A tyrosine sits in the middle of a helical face on this target, a DUSAM domain-containing protein from Haloferax. Leucines and a valine flank it, and charged side chains line the rim. The binder is a nanobody, numbered sequentially like the target. All structures and binding effects here come from computer models, not experiments.

Target sequence: MTDAVDLPVRVRDALTAAFGDAREAIRSGDTETARECTEKASRILQHKVPPSPLKEQLKHGLAAVERTVADEPLVASEYLRLMKQLLDE

Starting nanobody: QVQLQESGGGLVQAGGSLRLSCAASGRTSSLNFMGWFRQAPGKEREFVTAIIWSGGLTNYADSVKGRFTISRDNAKNTAYLQMNSLKPEDTAVYYCAGLSVSLSRSDPSRVYWGQGTQVTVSS

A model of the two together, with the target as the first chain:
Amino acid sequence: MTDAVDLPVRVRDALTAAFGDAREAIRSGDTETARECTEKASRILQHKVPPSPLKEQLKHGLAAVERTVADEPLVASEYLRLMKQLLDE
Amino acid sequence: QVQLQESGGGLVQAGGSLRLSCAASGRTSSLNFMGWFRQAPGKEREFVTAIIWSGGLTNYADSVKGRFTISRDNAKNTAYLQMNSLKPEDTAVYYCAGLSVSLSRSDPSRVYWGQGTQVTVSS
Repeated sequence: MTDAVDLPVRVRDALTAAFGDAREAIRSGDTETARECTEKASRILQHKVPPSPLKEQLKHGLAAVERTVADEPLVASEYLRLMKQLLDE
Repeated sequence: QVQLQESGGGLVQAGGSLRLSCAASGRTSSLNFMGWFRQAPGKEREFVTAIIWSGGLTNYADSVKGRFTISRDNAKNTAYLQMNSLKPEDTAVYYCAGLSVSLSRSDPSRVYWGQGTQVTVSS
């Protein structure tokens, strides 16, 4: 599967769960767990998602979340929600 | 590096409408998220709406769905918030936020905030 449009259900679910867990950690003020969740999502993305515009969007989004989560948790959380929405399309 | 300026706030009767603008200036090329947050007196700042990826993907807080619409004019580097059917509960300072999205170590991803604009909805 080299196209961005169709992810295996397992991969989509794993990314969605990692984004959701990151958002929950942010809500709890647990920045370290949020970072662990985004790192897990990055590894899934690197190993399980073929080259695609979606992969690049998520890669940049996860890097942005990691760099902003400590100081701007509300923005990081909503960006994660929008990234999760990308997976539902 | 990026400056955000809100405008369009004011006093309006319940049921009325307002249009907020957030003009971005400076190094806006990596600005990929623009959104609106609001804070009422004595409450925490909360999400209202956001738009990303050149106006393709939007989301709304449940409390504003169907009443508020976000849009972006990329040529003007400006986000707009059309607020219809306003309620007293919408009274708050509305803040524009922008997120630059970058992998660069010399220009890392960063959030920028506007100064805020007051919206007051009278019953």

That tyrosine is the target's Y79. At the start, the binder's three recognition loops (CDR1, CDR2 and CDR3) converge on it, while framework residues cover the target's L74 and V75. Mutations are always in the binder, and each variant is made from, and compared with, the best design so far.

Binder W53 in CDR2 has no lasting contact. In CDR3, A97 grazes target V75, L99 touches V75 and Y79, and V111 touches T68, E72 and V75. How does W53N+A97L+L99W+V111W affect recognition of the target? Predicted recognition suffers badly. The model cannot place this variant reliably, perhaps because three larger side chains crowd the surface around V75.

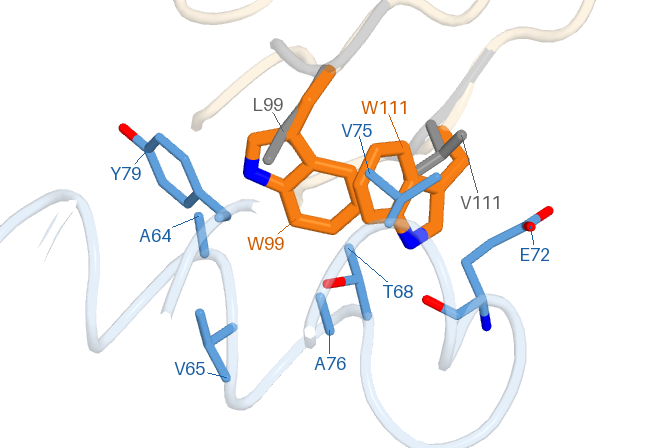
L99W and V111W on the earlier pose near target T68, V75 and Y79, with old side chains gray, new ones orange and target residues blue. Throughout, dashed lines are the polar contacts of just the one model drawn; the text goes by what most predictions agree on, which may be fewer bonds.

Binder L57 in CDR2 rests against target L82, Q85 and L86. Does L57A make a better binder? Yes, by prediction, and it becomes the best design so far. Alanine only brushes those residues, and binder S104 loses a backbone hydrogen bond to target R67. The contacts do not explain the gain.

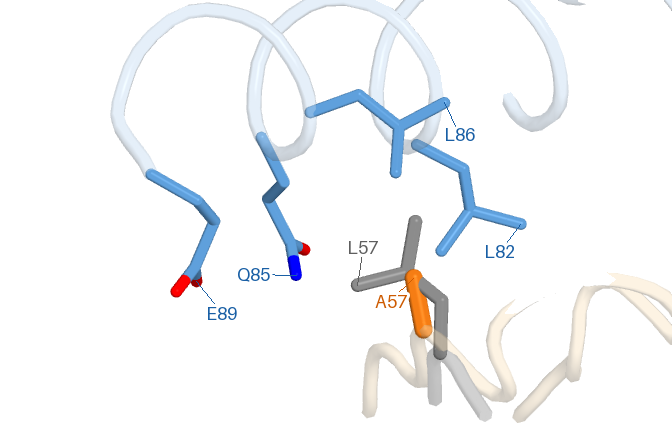
L57A beside target L82, Q85, L86 and E89.

Binder P108 in CDR3 leans on target R67. True or false: the P108S variant is predicted to bind less tightly? True, so proline stays. Serine makes no lasting contact, and although a few contacts form elsewhere, binder V101 leaves target Y79 and binder S109 leaves target A64. Proline's rigid ring may help shape the loop.

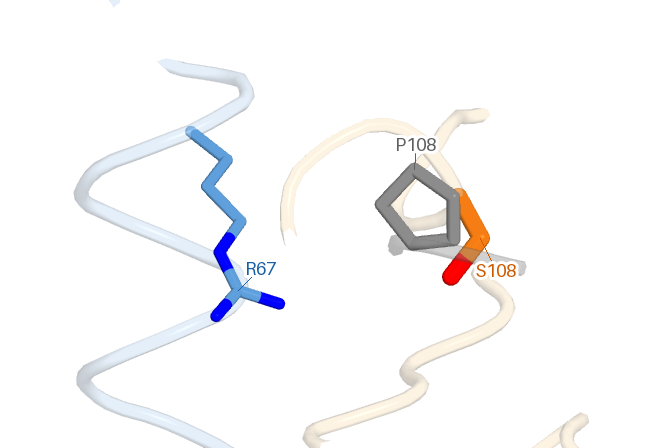
P108S beside target R67.

Binder F33 in CDR1 covers target V75, E78, Y79 and L82. In CDR3, L99 touches A64 and Y79, L103 touches H60, and V111 touches T68, E72 and V75. Is binding worse or better with F33Y+L99S+L103F+V111R? Far worse in the model, which finds no convincing arrangement. Hydroxyls and a charge may suit this largely nonpolar surface poorly, but no single mutation can be blamed.

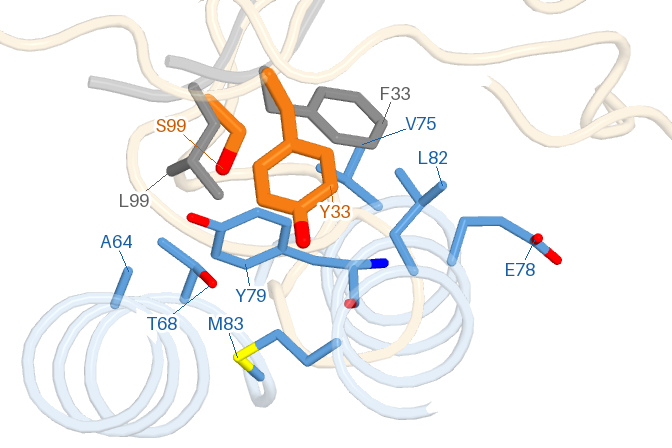
F33Y and L99S on the earlier pose near target A64, V75, Y79 and L82.

In the binder's CDR2, I52 meets target Y79, L82 and L86, while S54 hydrogen-bonds to Q57 through both backbone and side chain. Does I52L+S54D impair binding? No, predicted binding improves, and both mutations are carried forward. L52 keeps the same partners, D54 keeps the backbone bond and lies against Q57, and binder N59 gains a hydrogen bond to target Q85. Leucine's different branching may fit better, though either mutation could be responsible.

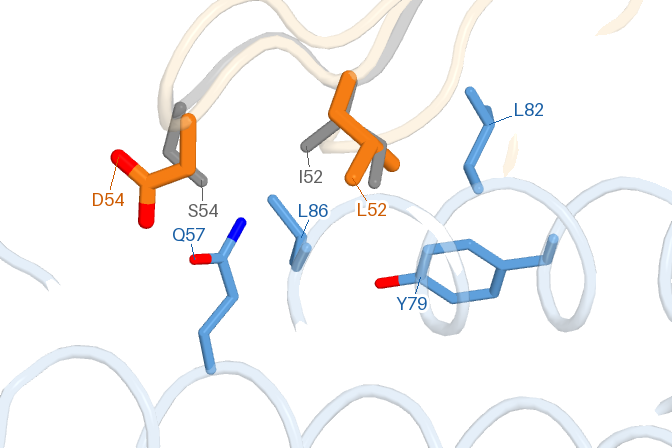
I52L and S54D beside target Q57, Y79, L82 and L86.

Binder L103 touches target H60, and binder V111 touches T68, E72 and V75. What does L103M+V111I do to recognition? It suffers greatly in the prediction. M103 keeps H60, but I111 loses T68. Binder L99 picks up target A64 and T68, while binder F33 and L52 lose E78 and L86, respectively. These conservative swaps may shift how the whole nanobody sits.

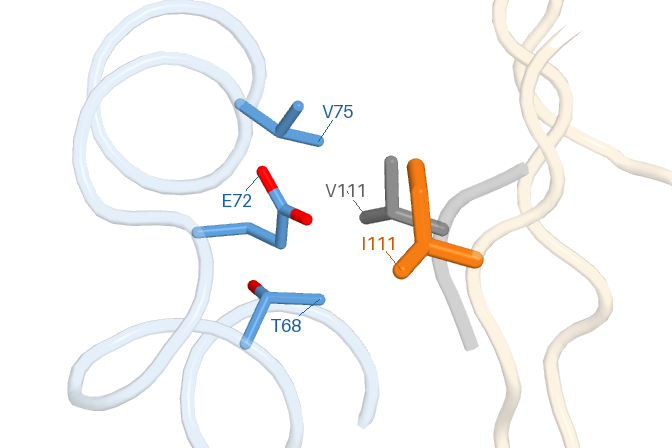
V111I beside target T68, E72 and V75.

Binder L52 lies against target Y79, L82 and L86, and binder V111 against T68, E72 and V75. Does L52S+V111D make a better binder? No, a much worse one is predicted, with no dependable binding position. Serine probably leaves nonpolar surface uncovered, and aspartate would bring a negative charge close to the target's E72.

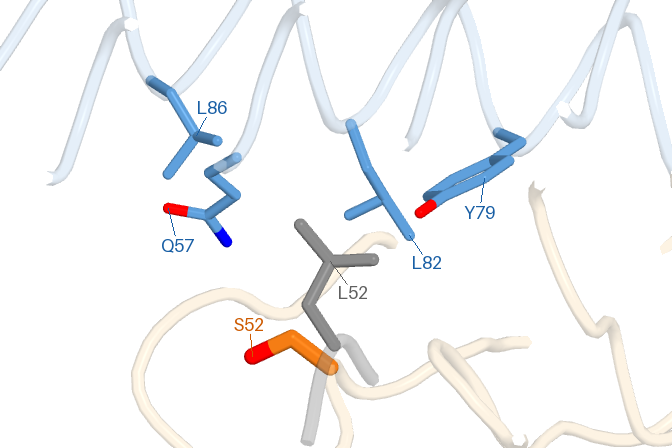
L52S on the earlier pose near target Y79, L82 and L86.

Binder W53 has no lasting contact, A57 skims target L82, Q85 and L86, L103 touches H60, and V111 touches T68, E72 and V75. True or false: W53K+A57T+L103M+V111I is predicted to bind less tightly? False; it is expected to bind more tightly, and all four mutations are kept.

K53 stays off the target, T57 touches L86 and hydrogen-bonds to E89, M103 spans K59 and H60, and I111 holds E72 and V75. Binder N59 and S109 gain hydrogen bonds to target E78 and R67, respectively, though binder N32 and L99 lose their hold on Y79. Since L103M+V111I alone fares badly, W53K, A57T or both make the difference here. Threonine plausibly suits this edge, offering a methyl group to a leucine and a hydroxyl to a glutamate.

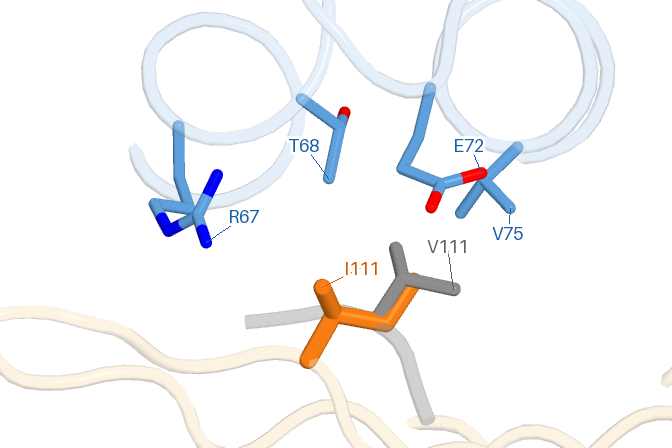
V111I beside target R67, T68, E72 and V75.

Binder L52 covers target Y79, L82 and L86, and binder N59 hydrogen-bonds to E78 and R81. In CDR3, S109 bonds through its backbone to R67, and I111 touches E72 and V75. Is binding worse or better with L52P+N59F+S109L+I111F? The prediction is much worse, and the placement becomes uncertain. Phenylalanine cannot make asparagine's side-chain hydrogen bonds and proline may distort CDR2, but the causes cannot be separated.

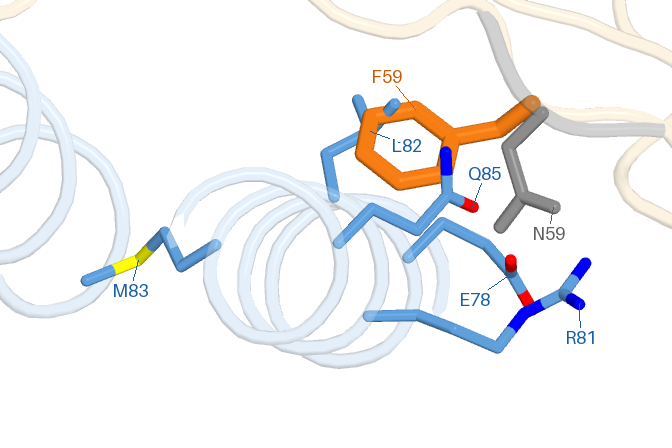
N59F on the earlier pose near target E78, R81, L82 and Q85.

Binder L99 now rests only on target A64. Does L99F impair binding? Yes, predicted binding is severely impaired, and no reliable complex emerges. This lone mutation suggests a tight space that accepts leucine's flexible shape but not a broad, rigid ring.

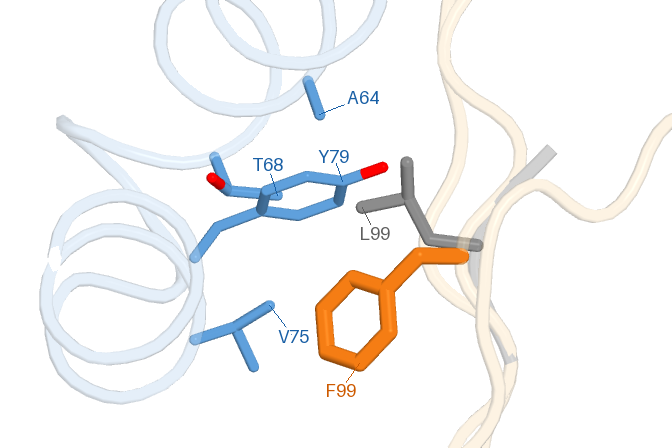
L99F on the earlier pose near target A64, T68, V75 and Y79.

Binder F33 and L52 together cover target V75, Y79, L82 and L86, while binder T57 meets L86 and E89, and I111 meets E72 and V75. How does F33K+L52T+T57N+I111L affect recognition? Modelled recognition drops steeply, leaving no trustworthy fit. A charge and a hydroxyl at the nonpolar center are plausible causes, though neither is tested alone.

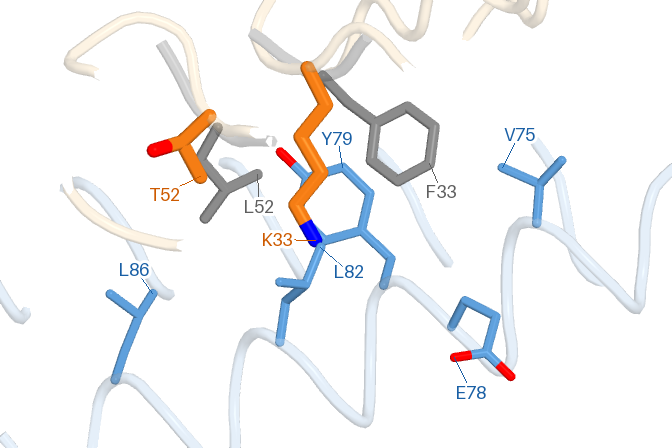
F33K and L52T on the earlier pose near target V75, Y79, L82 and L86.

Binder F33 spans target V75, Y79 and L82, and binder L99 touches A64. Does F33M+L99D make a better binder? No, the model makes it far worse. M33 keeps only Y79. D99 and binder N32 both hydrogen-bond to that tyrosine, but these bonds probably cannot repay the lost nonpolar contact and the cost of shielding a charge from water.

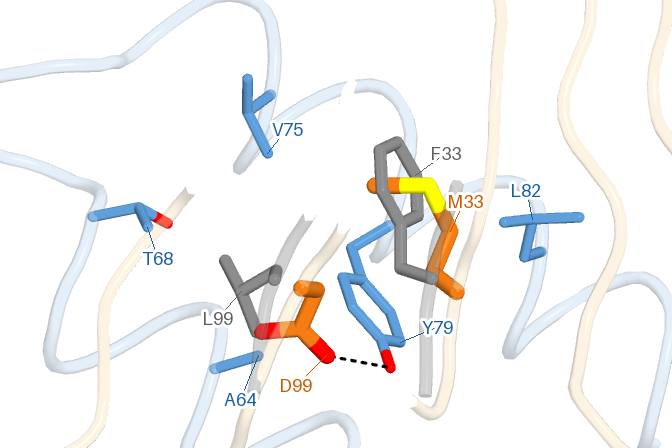
F33M and L99D beside target A64, V75, Y79 and L82.

Binder L52 touches target Y79, L82 and L86. In CDR3, M103 touches K59 and H60, R110 grazes R67, and I111 touches E72 and V75. True or false: L52N+M103D+R110W+I111W is predicted to bind less tightly? True, by a wide margin, and the model cannot settle on a position. Losing two nonpolar side chains while adding two bulky rings may spoil the fit in several places.

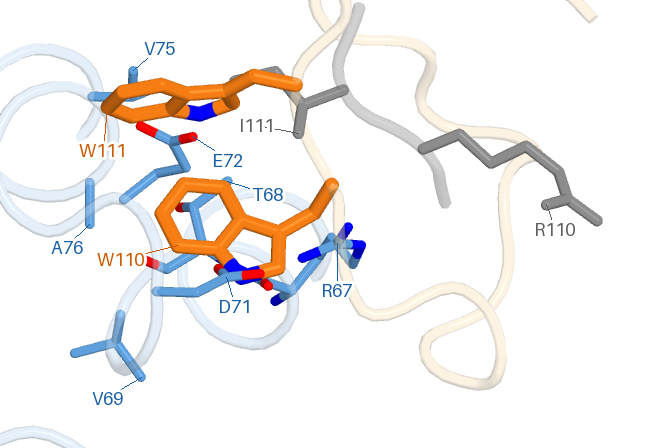
R110W and I111W on the earlier pose near target R67, T68, E72 and V75.

Binder F33 and L52 share target Y79 and L82, with F33 also reaching V75 and L52 reaching L86. Is binding worse or better with F33W+L52I? Predicted binding is far worse, with no clear docking. Isoleucine occupies position 52 in the starting design, so the larger tryptophan is the likelier cause.

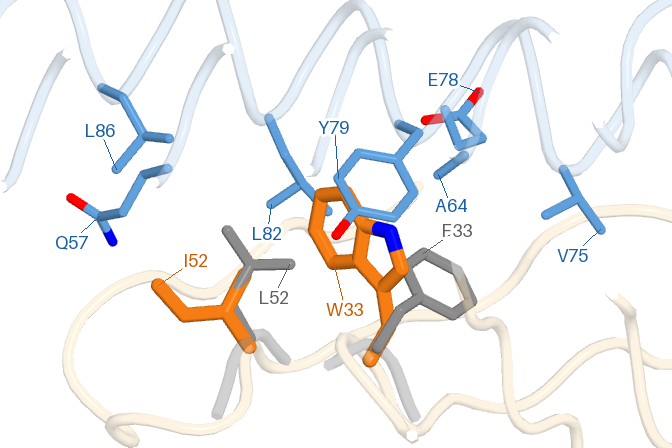
F33W and L52I on the earlier pose near target V75, Y79, L82 and L86.

Binder F33 bridges target V75, Y79 and L82. Does F33G impair binding? Yes, heavily in the prediction, which yields no credible complex. Removing the ring probably leaves a hole and may loosen CDR1. Together with the other variants here, this suggests that phenylalanine's shape and nonpolar character both matter.

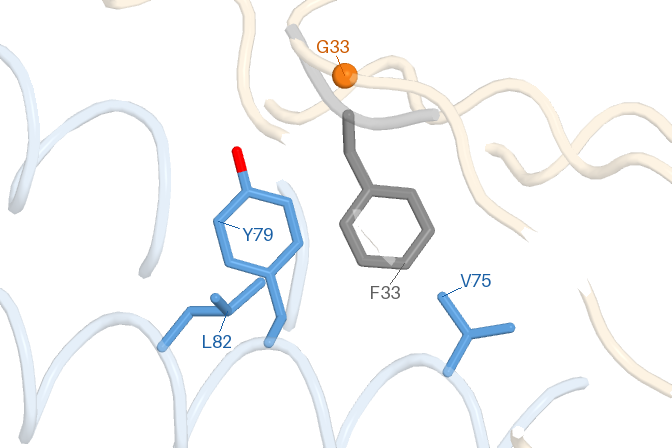
F33G on the earlier pose near target V75, Y79 and L82.

Binder D54 makes a backbone hydrogen bond to target Q57, and binder M103 lies along K59 and H60. What does D54K+M103Q do to recognition? Computed recognition suffers greatly, and the binder's position is unresolved. Lysine reverses a charge next to binder K53, and glutamine is more polar than methionine; either could be responsible.

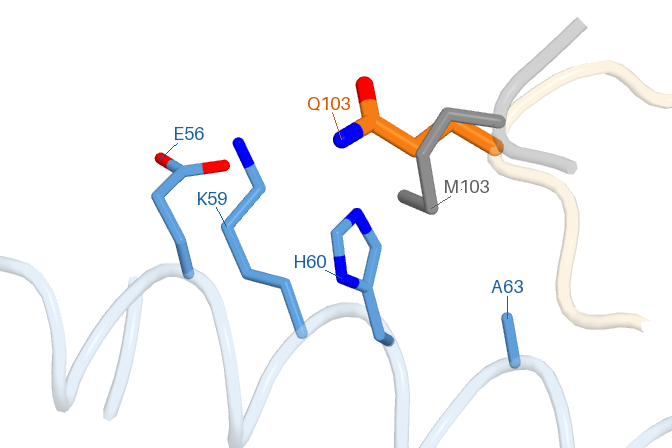
M103Q on the earlier pose near target K59, H60 and A63.

In the binder's CDR2, A50 grazes target L82, T57 meets L86 and E89, and N59 bonds to E78 and R81. In CDR3, L99 touches A64. Does A50E+T57Y+N59T+L99H make a better binder? No, a far worse one is expected, with no reliable placement. Possible reasons include a charge beside L82, disrupted hydrogen bonds and another ring at position 99.

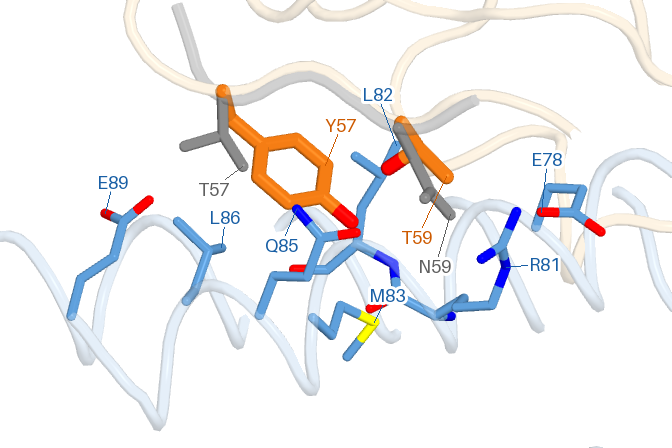
T57Y and N59T on the earlier pose near target E78, R81, L86 and E89.

Binder N32 in CDR1 only brushes target H60 and Y79, and binder D54 bonds through its backbone to Q57. True or false: N32L+D54E is predicted to bind less tightly? True, much less, and the model finds no convincing fit. These sparse contacts do not explain so large a loss, though the short polar side chains may support their loops.

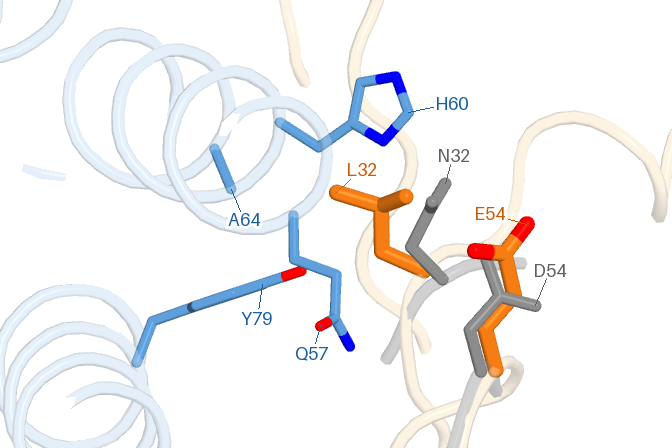
N32L and D54E on the earlier pose near target Q57, H60 and Y79.

The best design overall carries I52L+W53K+S54D+L57T+L103M+V111I relative to the start. It is predicted to bind far better, with a confidently modelled interface.

Final nanobody: QVQLQESGGGLVQAGGSLRLSCAASGRTSSLNFMGWFRQAPGKEREFVTAILKDGGTTNYADSVKGRFTISRDNAKNTAYLQMNSLKPEDTAVYYCAGLSVSMSRSDPSRIYWGQGTQVTVSS

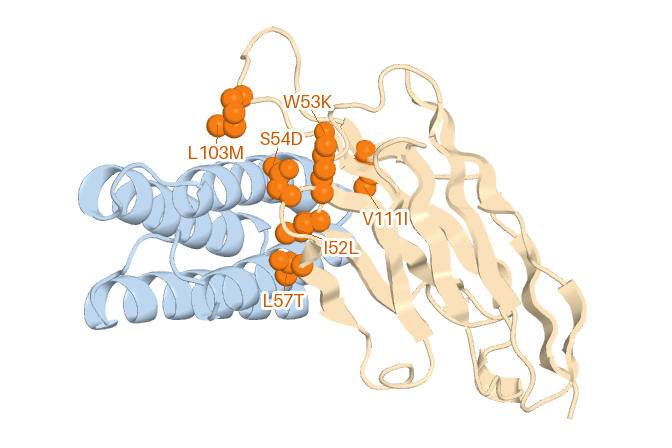
The final complex, with the target pale blue, the binder pale orange and side chains that differ from the start as orange spheres.

The predictions favor closely fitting nonpolar side chains over the target's V75, Y79, L82 and L86: phenylalanine at binder position 33 and leucine at 52, with framework F37, F47 and W113 extending the cover toward target L74 and E72. In CDR3 they favor leucine at 99 against target A64, proline at 108, and modest aliphatic side chains at 103 and 111, where methionine and isoleucine succeed only alongside the CDR2 mutations W53K+A57T.

At the rim, the favored design uses compact polar residues: binder D54 for target Q57, T57 for E89, N59 for E78 and R81, and the S109 backbone for R67. The predictions argue against removing the ring at 33 or adding one at 99. Less directly, since these mutations come in groups, they also argue against polar residues at 33, 52 and 99, and against charges or large rings at 111.